# A nanobody against dihydrolipoamide succinyltransferase, change by change

Our target is bacterial dihydrolipoamide succinyltransferase, the E2 component of the 2-oxoglutarate dehydrogenase complex, or one domain of it: MKIKLKLPRYGMNMEEATIVKWHKQPGDAIKEGDPLYEMETEKVTQVVEAPGDGTMIEILVEEDGIAEVGQAVCVVESA

Our starting binder is a nanobody of 121 residues: QVQLQESGGGLVQAGGSLRLSCTYSGQTPGLYEMGWFRQAPGKERETVATITLRDGTAQYADAVKGRFTISRDNAKDTVYLEMNSLKPEDTAVYYCASLKISHYRGGEINWGQGTQVTVSS

Predicted structure:
């Protein structure tokens, strides 16, 4: 099953974040807890980890791209 | 989930002051940030002030800087909004908000029921 993973909220005033690094590329296996990407907000840089096992299918927001909270940033195939 | 109880709203004349209180309880592990938002009739809900519970770091909307102060009392599980030099444009329903954060899922804002603040000219 393909799932769009959305940019999560880590601050009450957070509206968006810059994706500064992807730790997974299309085709990579994903295990729950693996780092997926790092995002930079006005407060901090946060590592976003995988919520479950699967495979990276597609990156929708490339490095240095800006995503809003709730915006899909990648597509994964769940295990 | 976190339960929020707001108090302190009411009617006040321009130039006056009010203090809003929000007591939080329930499933508080992971509770990271509290805040006050407001919604005037016909407008979208907007941030007024937020505070990080651990260190007390606060942020304010430009429209309220210098007039409003958010504070916390972790011993009483309460967050306050002291509103001074009130203007008619501050009239709105004020909502207490909480944010619990999990390490890799982030969180969602949890809303109180709101308390009306009306500032008459």
């Amino acid at each position: 099953m393909k799932i769009k993973l959305k940019l999560p909220r880590y601050g009450m005033n957070m509206e968006e974040a810059t994706i500064v690094k992807w730790h997974k590329q299309p085709g990579d296996a994903i295990k729950e807890g693996d780092p997926l990407y790092e995002m930079e907000t006005e407060k901090v840089t946060q590592v976003v980890e995988a919520p479950g096992d699967g495979t990276m299918i597609e990156i929708l927001v490339e490095e240095d791209g800006i995503a809003e909270v709730g915006q899909a940033v990648c597509v994964v195939e769940s295990a | 989930q976190v339960q929020l109880q707001e108090s302190g709203g009411g009617l006040v004349q321009a130039g006056g002051s009010l203090r809003l209180s929000c007591t939080y309880s329930g499933q508080t592990p992971g509770l990271y940030e509290m805040g006050w938002f407001r919604q005037a009739p016909g407008k979208e809900r907007e941030t007024v002030a937020t505070i990080t519970l651990r260190d007390g770091t606060a942020q304010y909307a430009d429209a309220v800087k210098g007039r409003f102060t958010i504070s916390r009392d972790n011993a009483k599980d309460t967050v306050y909004l002291e509103m001074n030099s009130l203007k008619p444009e501050d009239t709105a329903v004020y909502y207490c908000a909480s944010l619990k954060i999990s390490h890799y899922r982030g969180g969602e804002i949890n809303w109180g029921q709101g308390t009306q603040v009306t500032v008459s000219s």

Nothing here is measured: every structure and every effect on binding is a computed prediction. Residues are numbered sequentially along each chain, without an antibody numbering scheme.

The site is the target's loop from Arg9 to Asn13 and the surface beside it. At the start, the binder's Glu33, Phe37, Thr50, Ala97, Leu99 and Ile109 surround the target's Met12, and Glu33 also forms a salt bridge with target Lys43. The binder's CDR3 loop runs past Arg9 and Tyr10 to reach Glu49 and Pro51.

## Step 1: Gly35Arg

Following Gly35Arg, this binder is predicted to bind the target much more weakly. Gly35, in the binder's CDR1, only grazes the target's Met12, and with arginine there no reliable pose emerges. A long, charged side chain probably crowds the space the methionine needs. We keep glycine.

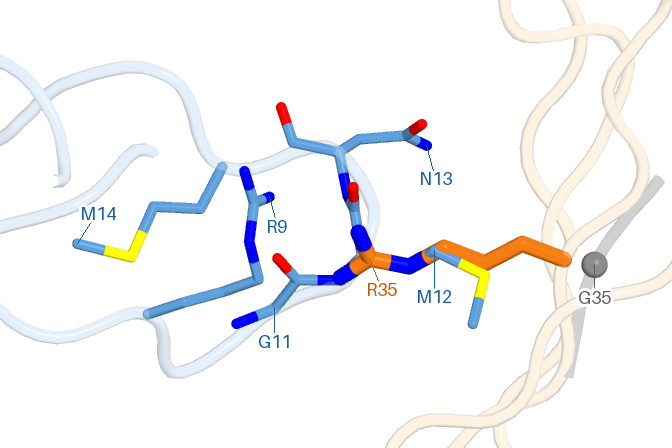
Gly35Arg laid onto the earlier pose near target Arg9 and Gly11 to Met14, with the old side chain gray, the new one orange and target residues blue. Here and below, any dashes link polar atoms that lie close in one sampled model; the discussion ignores those that don't recur across predictions.

## Step 2: Ser98Gly

For the Ser98Gly variant, the predicted affinity improves. This CDR3 position hardly touches the target's Met12 before or after, but the pose shifts. The binder's His103 gives up hydrogen bonds to target Tyr10 and Glu49, and binder Thr50 loses its bond to Asn13.

In exchange, His103 makes a backbone-to-backbone hydrogen bond with target Lys6 and rests on Pro51, while binder Tyr104 settles against Ile3. Glycine's flexibility may let the loop reach this arrangement. This is now the best design so far.

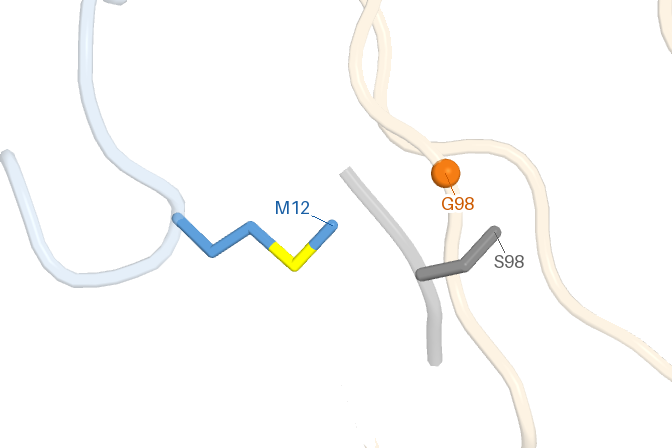
Ser98Gly beside the target's Met12.

## Step 3: Leu99Tyr

The short version for Leu99Tyr: likely much worse binding. Leu99, in CDR3, lies against the target's Arg9, Gly11 and Met12, and the tyrosine variant has no dependable pose. Perhaps the loop, in this sequence, cannot accommodate the larger ring. We carry on with Ser98Gly alone.

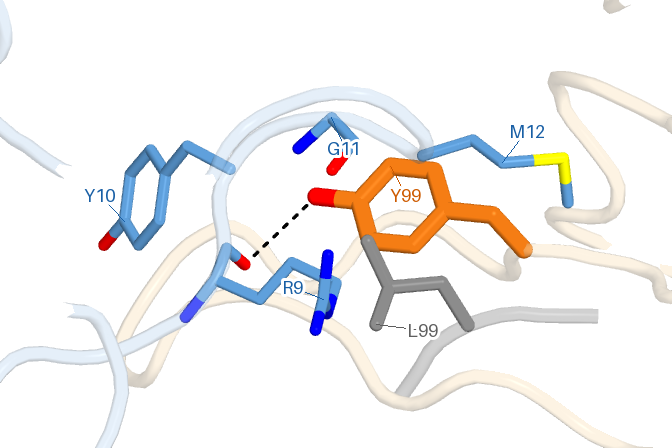
Leu99Tyr with target Arg9, Tyr10, Gly11 and Met12.

## Step 4: Leu53Ile

With Leu53Ile, the binder is predicted to hold the target less tightly. Neither side chain at this CDR2 position makes a lasting contact, yet the pose moves. Binder Gly107 gains a backbone hydrogen bond with target Arg9, but His103 loses Lys6 and Pro51, and Tyr104 loses Ile3. The contacts don't tell us how the effect travels. Leucine stays.

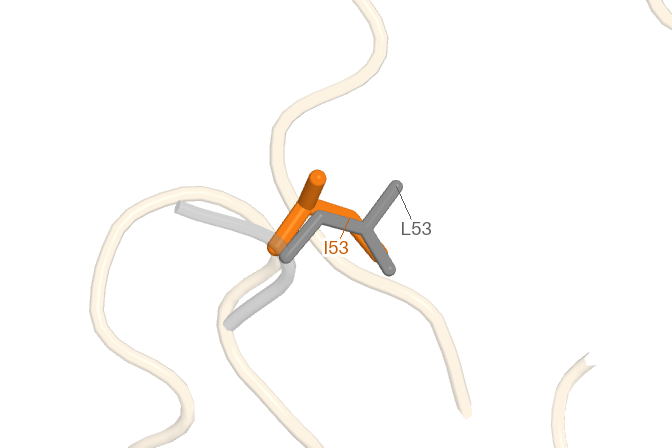
Leu53Ile, with the old binder laid onto the new pose and no target residue close enough to draw.

## Step 5: Ser102Thr

Ser102Thr makes predicted binding weaker. The binder's Ser102, in CDR3, brushes target Lys6 and Pro8, whereas threonine brushes Tyr10 in a shifted pose. The backbones of binder His103 and Gly107 bond to Tyr10 and Arg9, and again the hold on Lys6, Pro51 and Ile3 goes. Threonine's branch close to the backbone may favor a different loop shape. We drop the change.

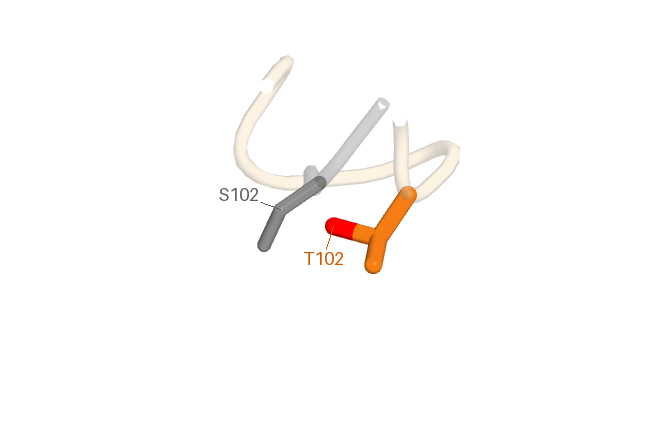
Ser102Thr, with the old binder laid onto the new pose and no target residue within drawing range.

## Step 6: Glu33Gln

Following Glu33Gln, we expect this binder to bind more weakly. At this CDR1 position, both residues lie against the target's Met12 and hydrogen-bond to its backbone. But the pose shifts: binder Gln59, His103 and Gly107 gain bonds to Asn13, Tyr10 and Arg9, while the Lys6, Pro51 and Ile3 contacts vanish.

Notice that this familiar loss outweighs the new hydrogen bonds, or seems to. Glutamate's charge may help set the pose, though its salt bridge to Lys43 is already absent from the best design so far. Glu33 stays.

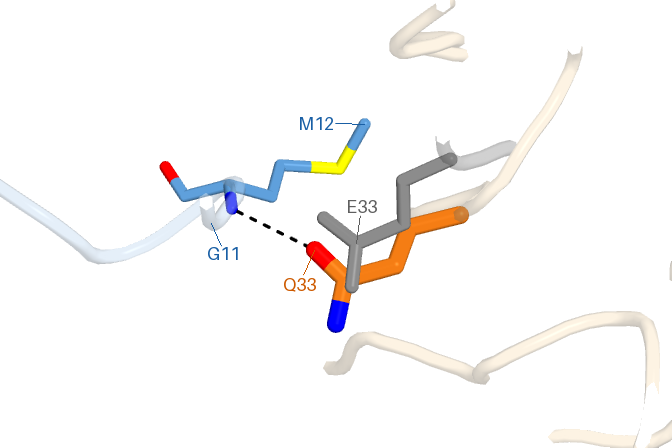
Glu33Gln beside target Gly11 and Met12.

## Step 7: Tyr104Trp

For the Tyr104Trp variant, the computed affinity declines. The binder's Tyr104, in CDR3, sits on a hydrophobic patch made of target Ile3, Leu5 and Pro51. Tryptophan touches the same residues, so the contacts alone don't explain the decline. The bigger ring may simply fit less well, and we keep tyrosine.

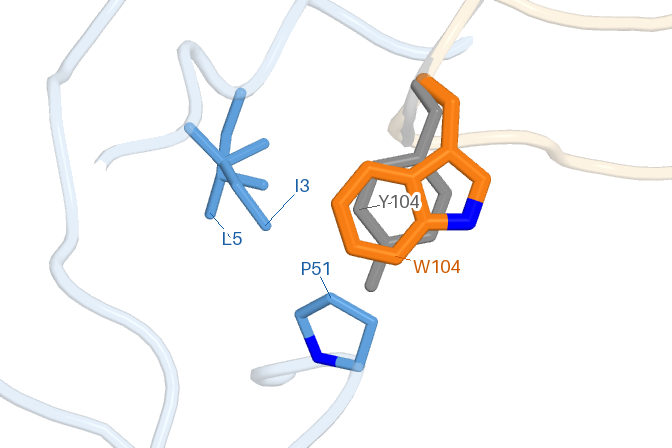
Tyr104Trp with target Ile3, Leu5 and Pro51.

## Step 8: Tyr104Thr

The short version for Tyr104Thr: likely worse binding. Where tyrosine covers the target's Ile3, Leu5 and Pro51, threonine merely skims Ile3 and Lys6. It is probably too short to bury the patch. With both a larger and a smaller residue faring worse, tyrosine looks well sized, and it stays.

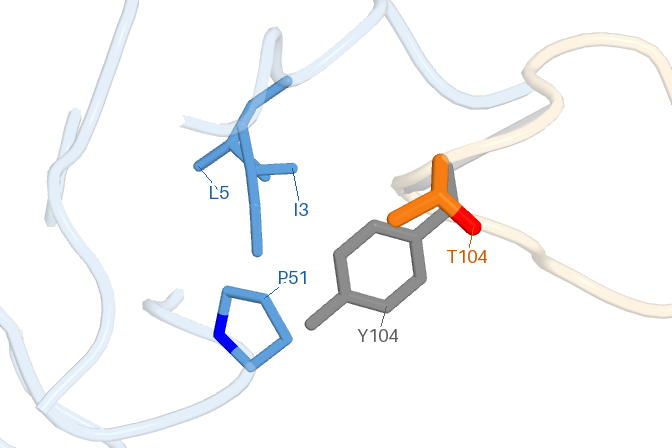
Tyr104Thr with target Ile3, Leu5 and Pro51.

## Step 9: Gly35Trp

With Gly35Trp, the modelled binder appears to bind far less tightly. Glycine's faint contact with target Met12 gives way to a complex with no trustworthy pose. Tryptophan and arginine differ in chemistry but share bulk, which suggests that lack of room is the problem. Gly35 remains.

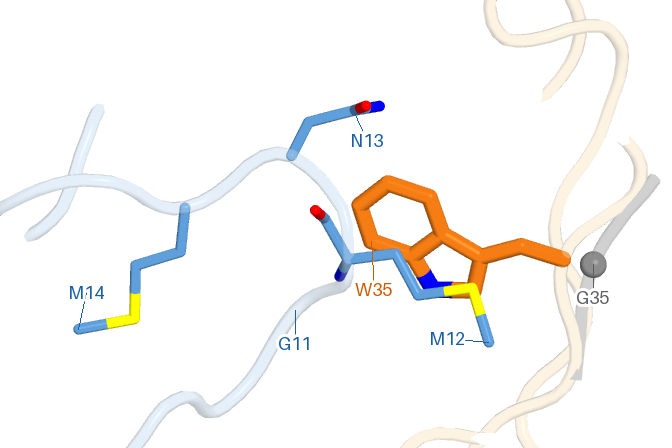
Gly35Trp laid onto the earlier pose near target Gly11, Met12, Asn13 and Met14.

## Step 10: Tyr32Arg

Tyr32Arg makes predicted binding much weaker. The binder's Tyr32, in CDR1, rests against the target's Tyr10, and the arginine variant finds no convincing pose. A flexible, charged chain is presumably a poor substitute for one ring lying against another. We set it aside.

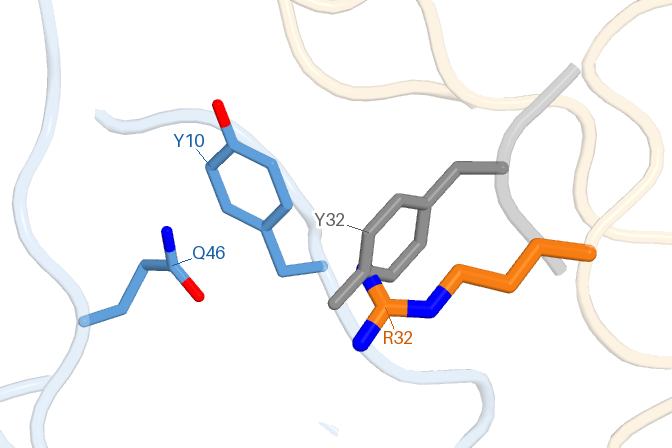
Tyr32Arg near target Tyr10 and Gln46.

## Step 11: Tyr32Gly

Following Tyr32Gly, this binder is expected to bind much more weakly. The side chain that meets target Tyr10 is gone, and again the pose is uncertain. Glycine adds neither charge nor bulk, so losing the ring may be what both variants suffer from, although glycine could also loosen CDR1. We keep Tyr32.

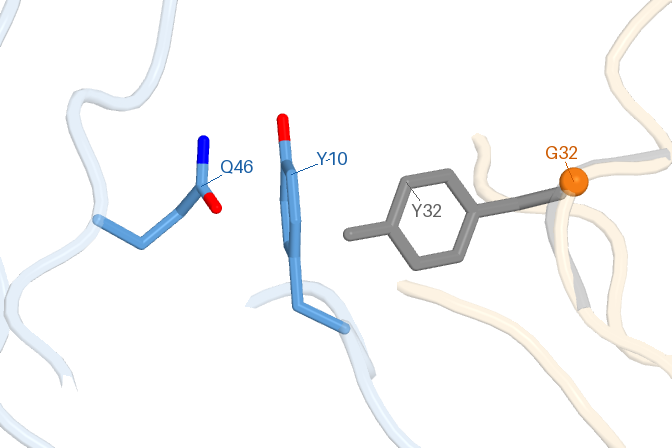
Tyr32Gly laid onto the earlier pose near target Tyr10 and Gln46.

## Step 12: Ser102Asp

For the Ser102Asp variant, the predicted affinity improves. Serine lightly touches target Lys6 and Pro8, and aspartate only Pro8, but the backbone of binder Gly107 gains a hydrogen bond to Arg9. This time that bond comes without sacrificing the Lys6, Pro51 and Ile3 contacts.

Aspartate may steady the loop, or suit the positive charges of target Lys6 and Arg9, though no salt bridge appears. The best design so far now carries Ser98Gly and Ser102Asp.

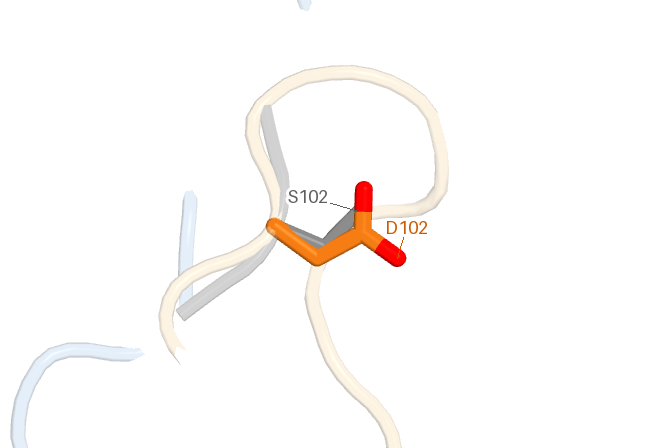
Ser102Asp, with no target residue near enough to draw.

## Step 13: Tyr32Pro

The short version for Tyr32Pro: likely worse binding. Proline scarcely reaches the target's Tyr10, which tyrosine leans on. Binder Thr47 also stops packing against Asn13, and Gly107 loses its bond to Arg9. This again points to the value of the aromatic ring, so it stays. The penalty is milder than for arginine or glycine, but Asp102 is now present, so we can't credit proline for that.

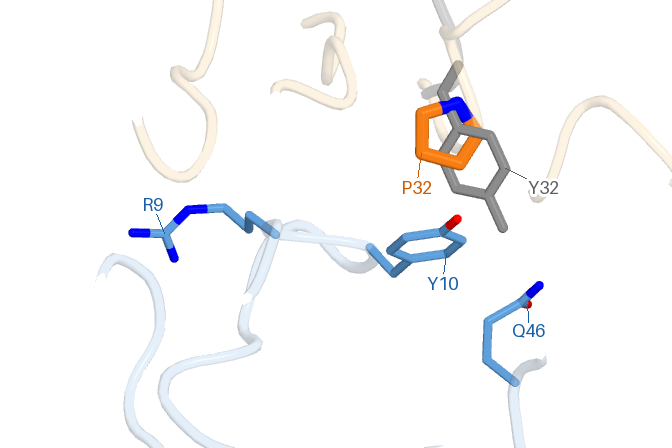
Tyr32Pro near target Arg9, Tyr10 and Gln46.

## Step 14: Leu99Tyr

With Leu99Tyr, the binder is now predicted to bind more tightly. Tyrosine keeps leucine's contacts with target Arg9, Gly11 and Met12, extends to Tyr10, and hydrogen-bonds to the backbone of Gly11. Binder Ala97, meanwhile, loses its contact with Met12.

Compare step 3, where the same change fares badly. The only sequence difference is Asp102, which may hold CDR3 in a shape that has room for the ring. Tyr99 joins the best design so far.

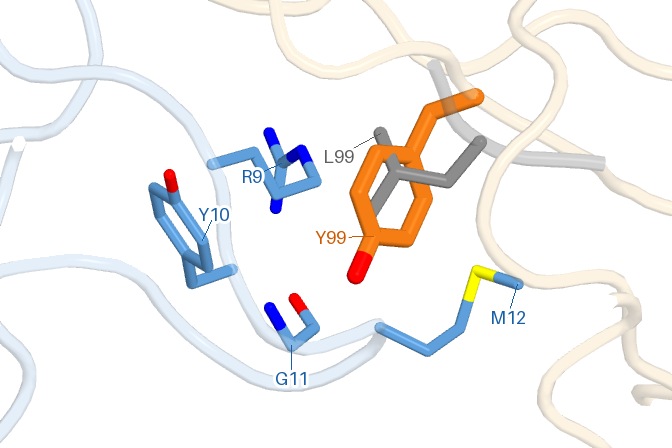
Leu99Tyr with the target's Arg9, Tyr10, Gly11 and Met12.

## Step 15: Leu53Ile

Leu53Ile makes predicted binding about the same. Position 53 still has no stable contact with the target, and the only loss is binder Thr47's packing against Asn13. Unlike in step 4, the CDR3 contacts survive, perhaps because Asp102 and Tyr99 make the pose more robust. With nothing gained, we keep leucine.

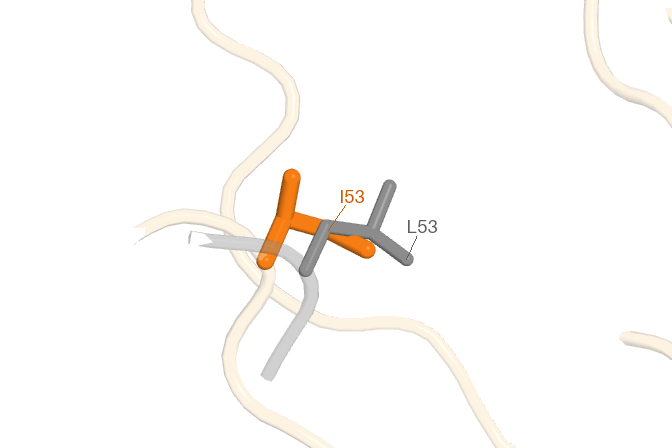
Leu53Ile, with no target residue close enough to draw.

## Step 16: Asp55Gly

Following Asp55Gly, this binder is expected to bind about as strongly as before. Neither residue at this CDR2 position holds a contact with the target, which probably explains why removing the charge matters so little. Asp55 stays.

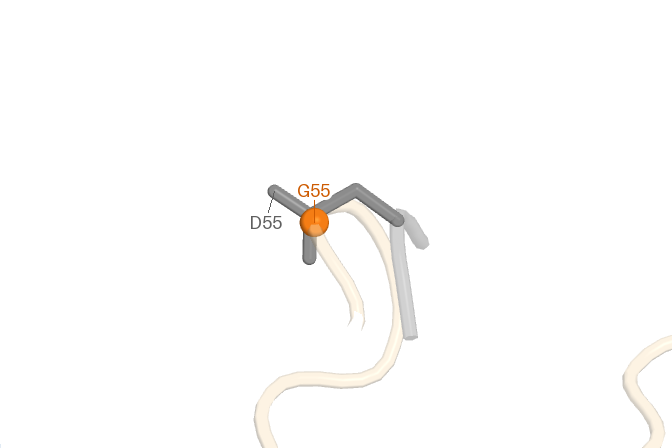
Asp55Gly, with no target residue within drawing range.

## The design with Ser98Gly, Leu99Tyr and Ser102Asp

The best design overall comes from step 14, with all its changes in CDR3. It is predicted to bind far better than the starting nanobody, though confidence in its interface is only moderate.

Its sequence is: QVQLQESGGGLVQAGGSLRLSCTYSGQTPGLYEMGWFRQAPGKERETVATITLRDGTAQYADAVKGRFTISRDNAKDTVYLEMNSLKPEDTAVYYCAGYKIDHYRGGEINWGQGTQVTVSS

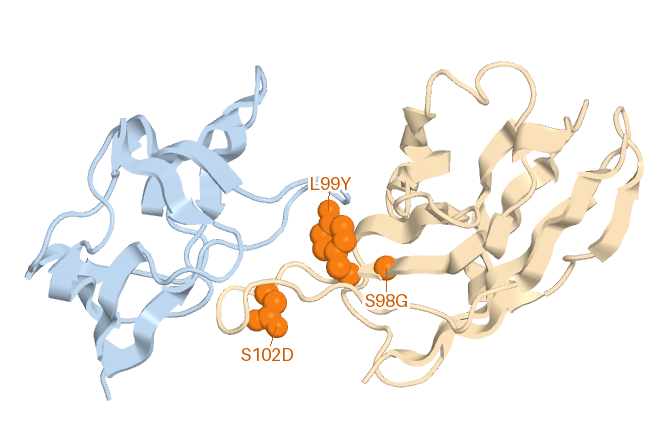
The whole final complex, with the target pale blue, the binder pale orange and side chains that differ from the start as orange spheres.

## What this target wants from a binder

The predictions favor a snug enclosure for the target's Met12, built from binder Phe37, Thr50, Tyr99 and Ile109, with Glu33 bonding to the methionine's backbone and glycine leaving room at position 35. Next door, binder Thr47 hydrogen-bonds to Asn13. Target Tyr10 is best met by an aromatic ring at position 32, with Tyr99 and Ile101 also against it.

They also favor a CDR3 whose backbone bonds to target Lys6 through His103 and to Arg9 through Gly106 and Gly107, while Tyr104 covers Ile3, Leu5 and Pro51. Glycine at 98 and aspartate at 102 seem to support that arrangement while scarcely touching the target themselves.

The predictions argue against bulk at 35, removing the ring at 32, glutamine at 33, threonine at 102, and tryptophan or threonine at 104. They favor tyrosine at 99 only once Asp102 is in place, so judge each side chain together with the loop that carries it.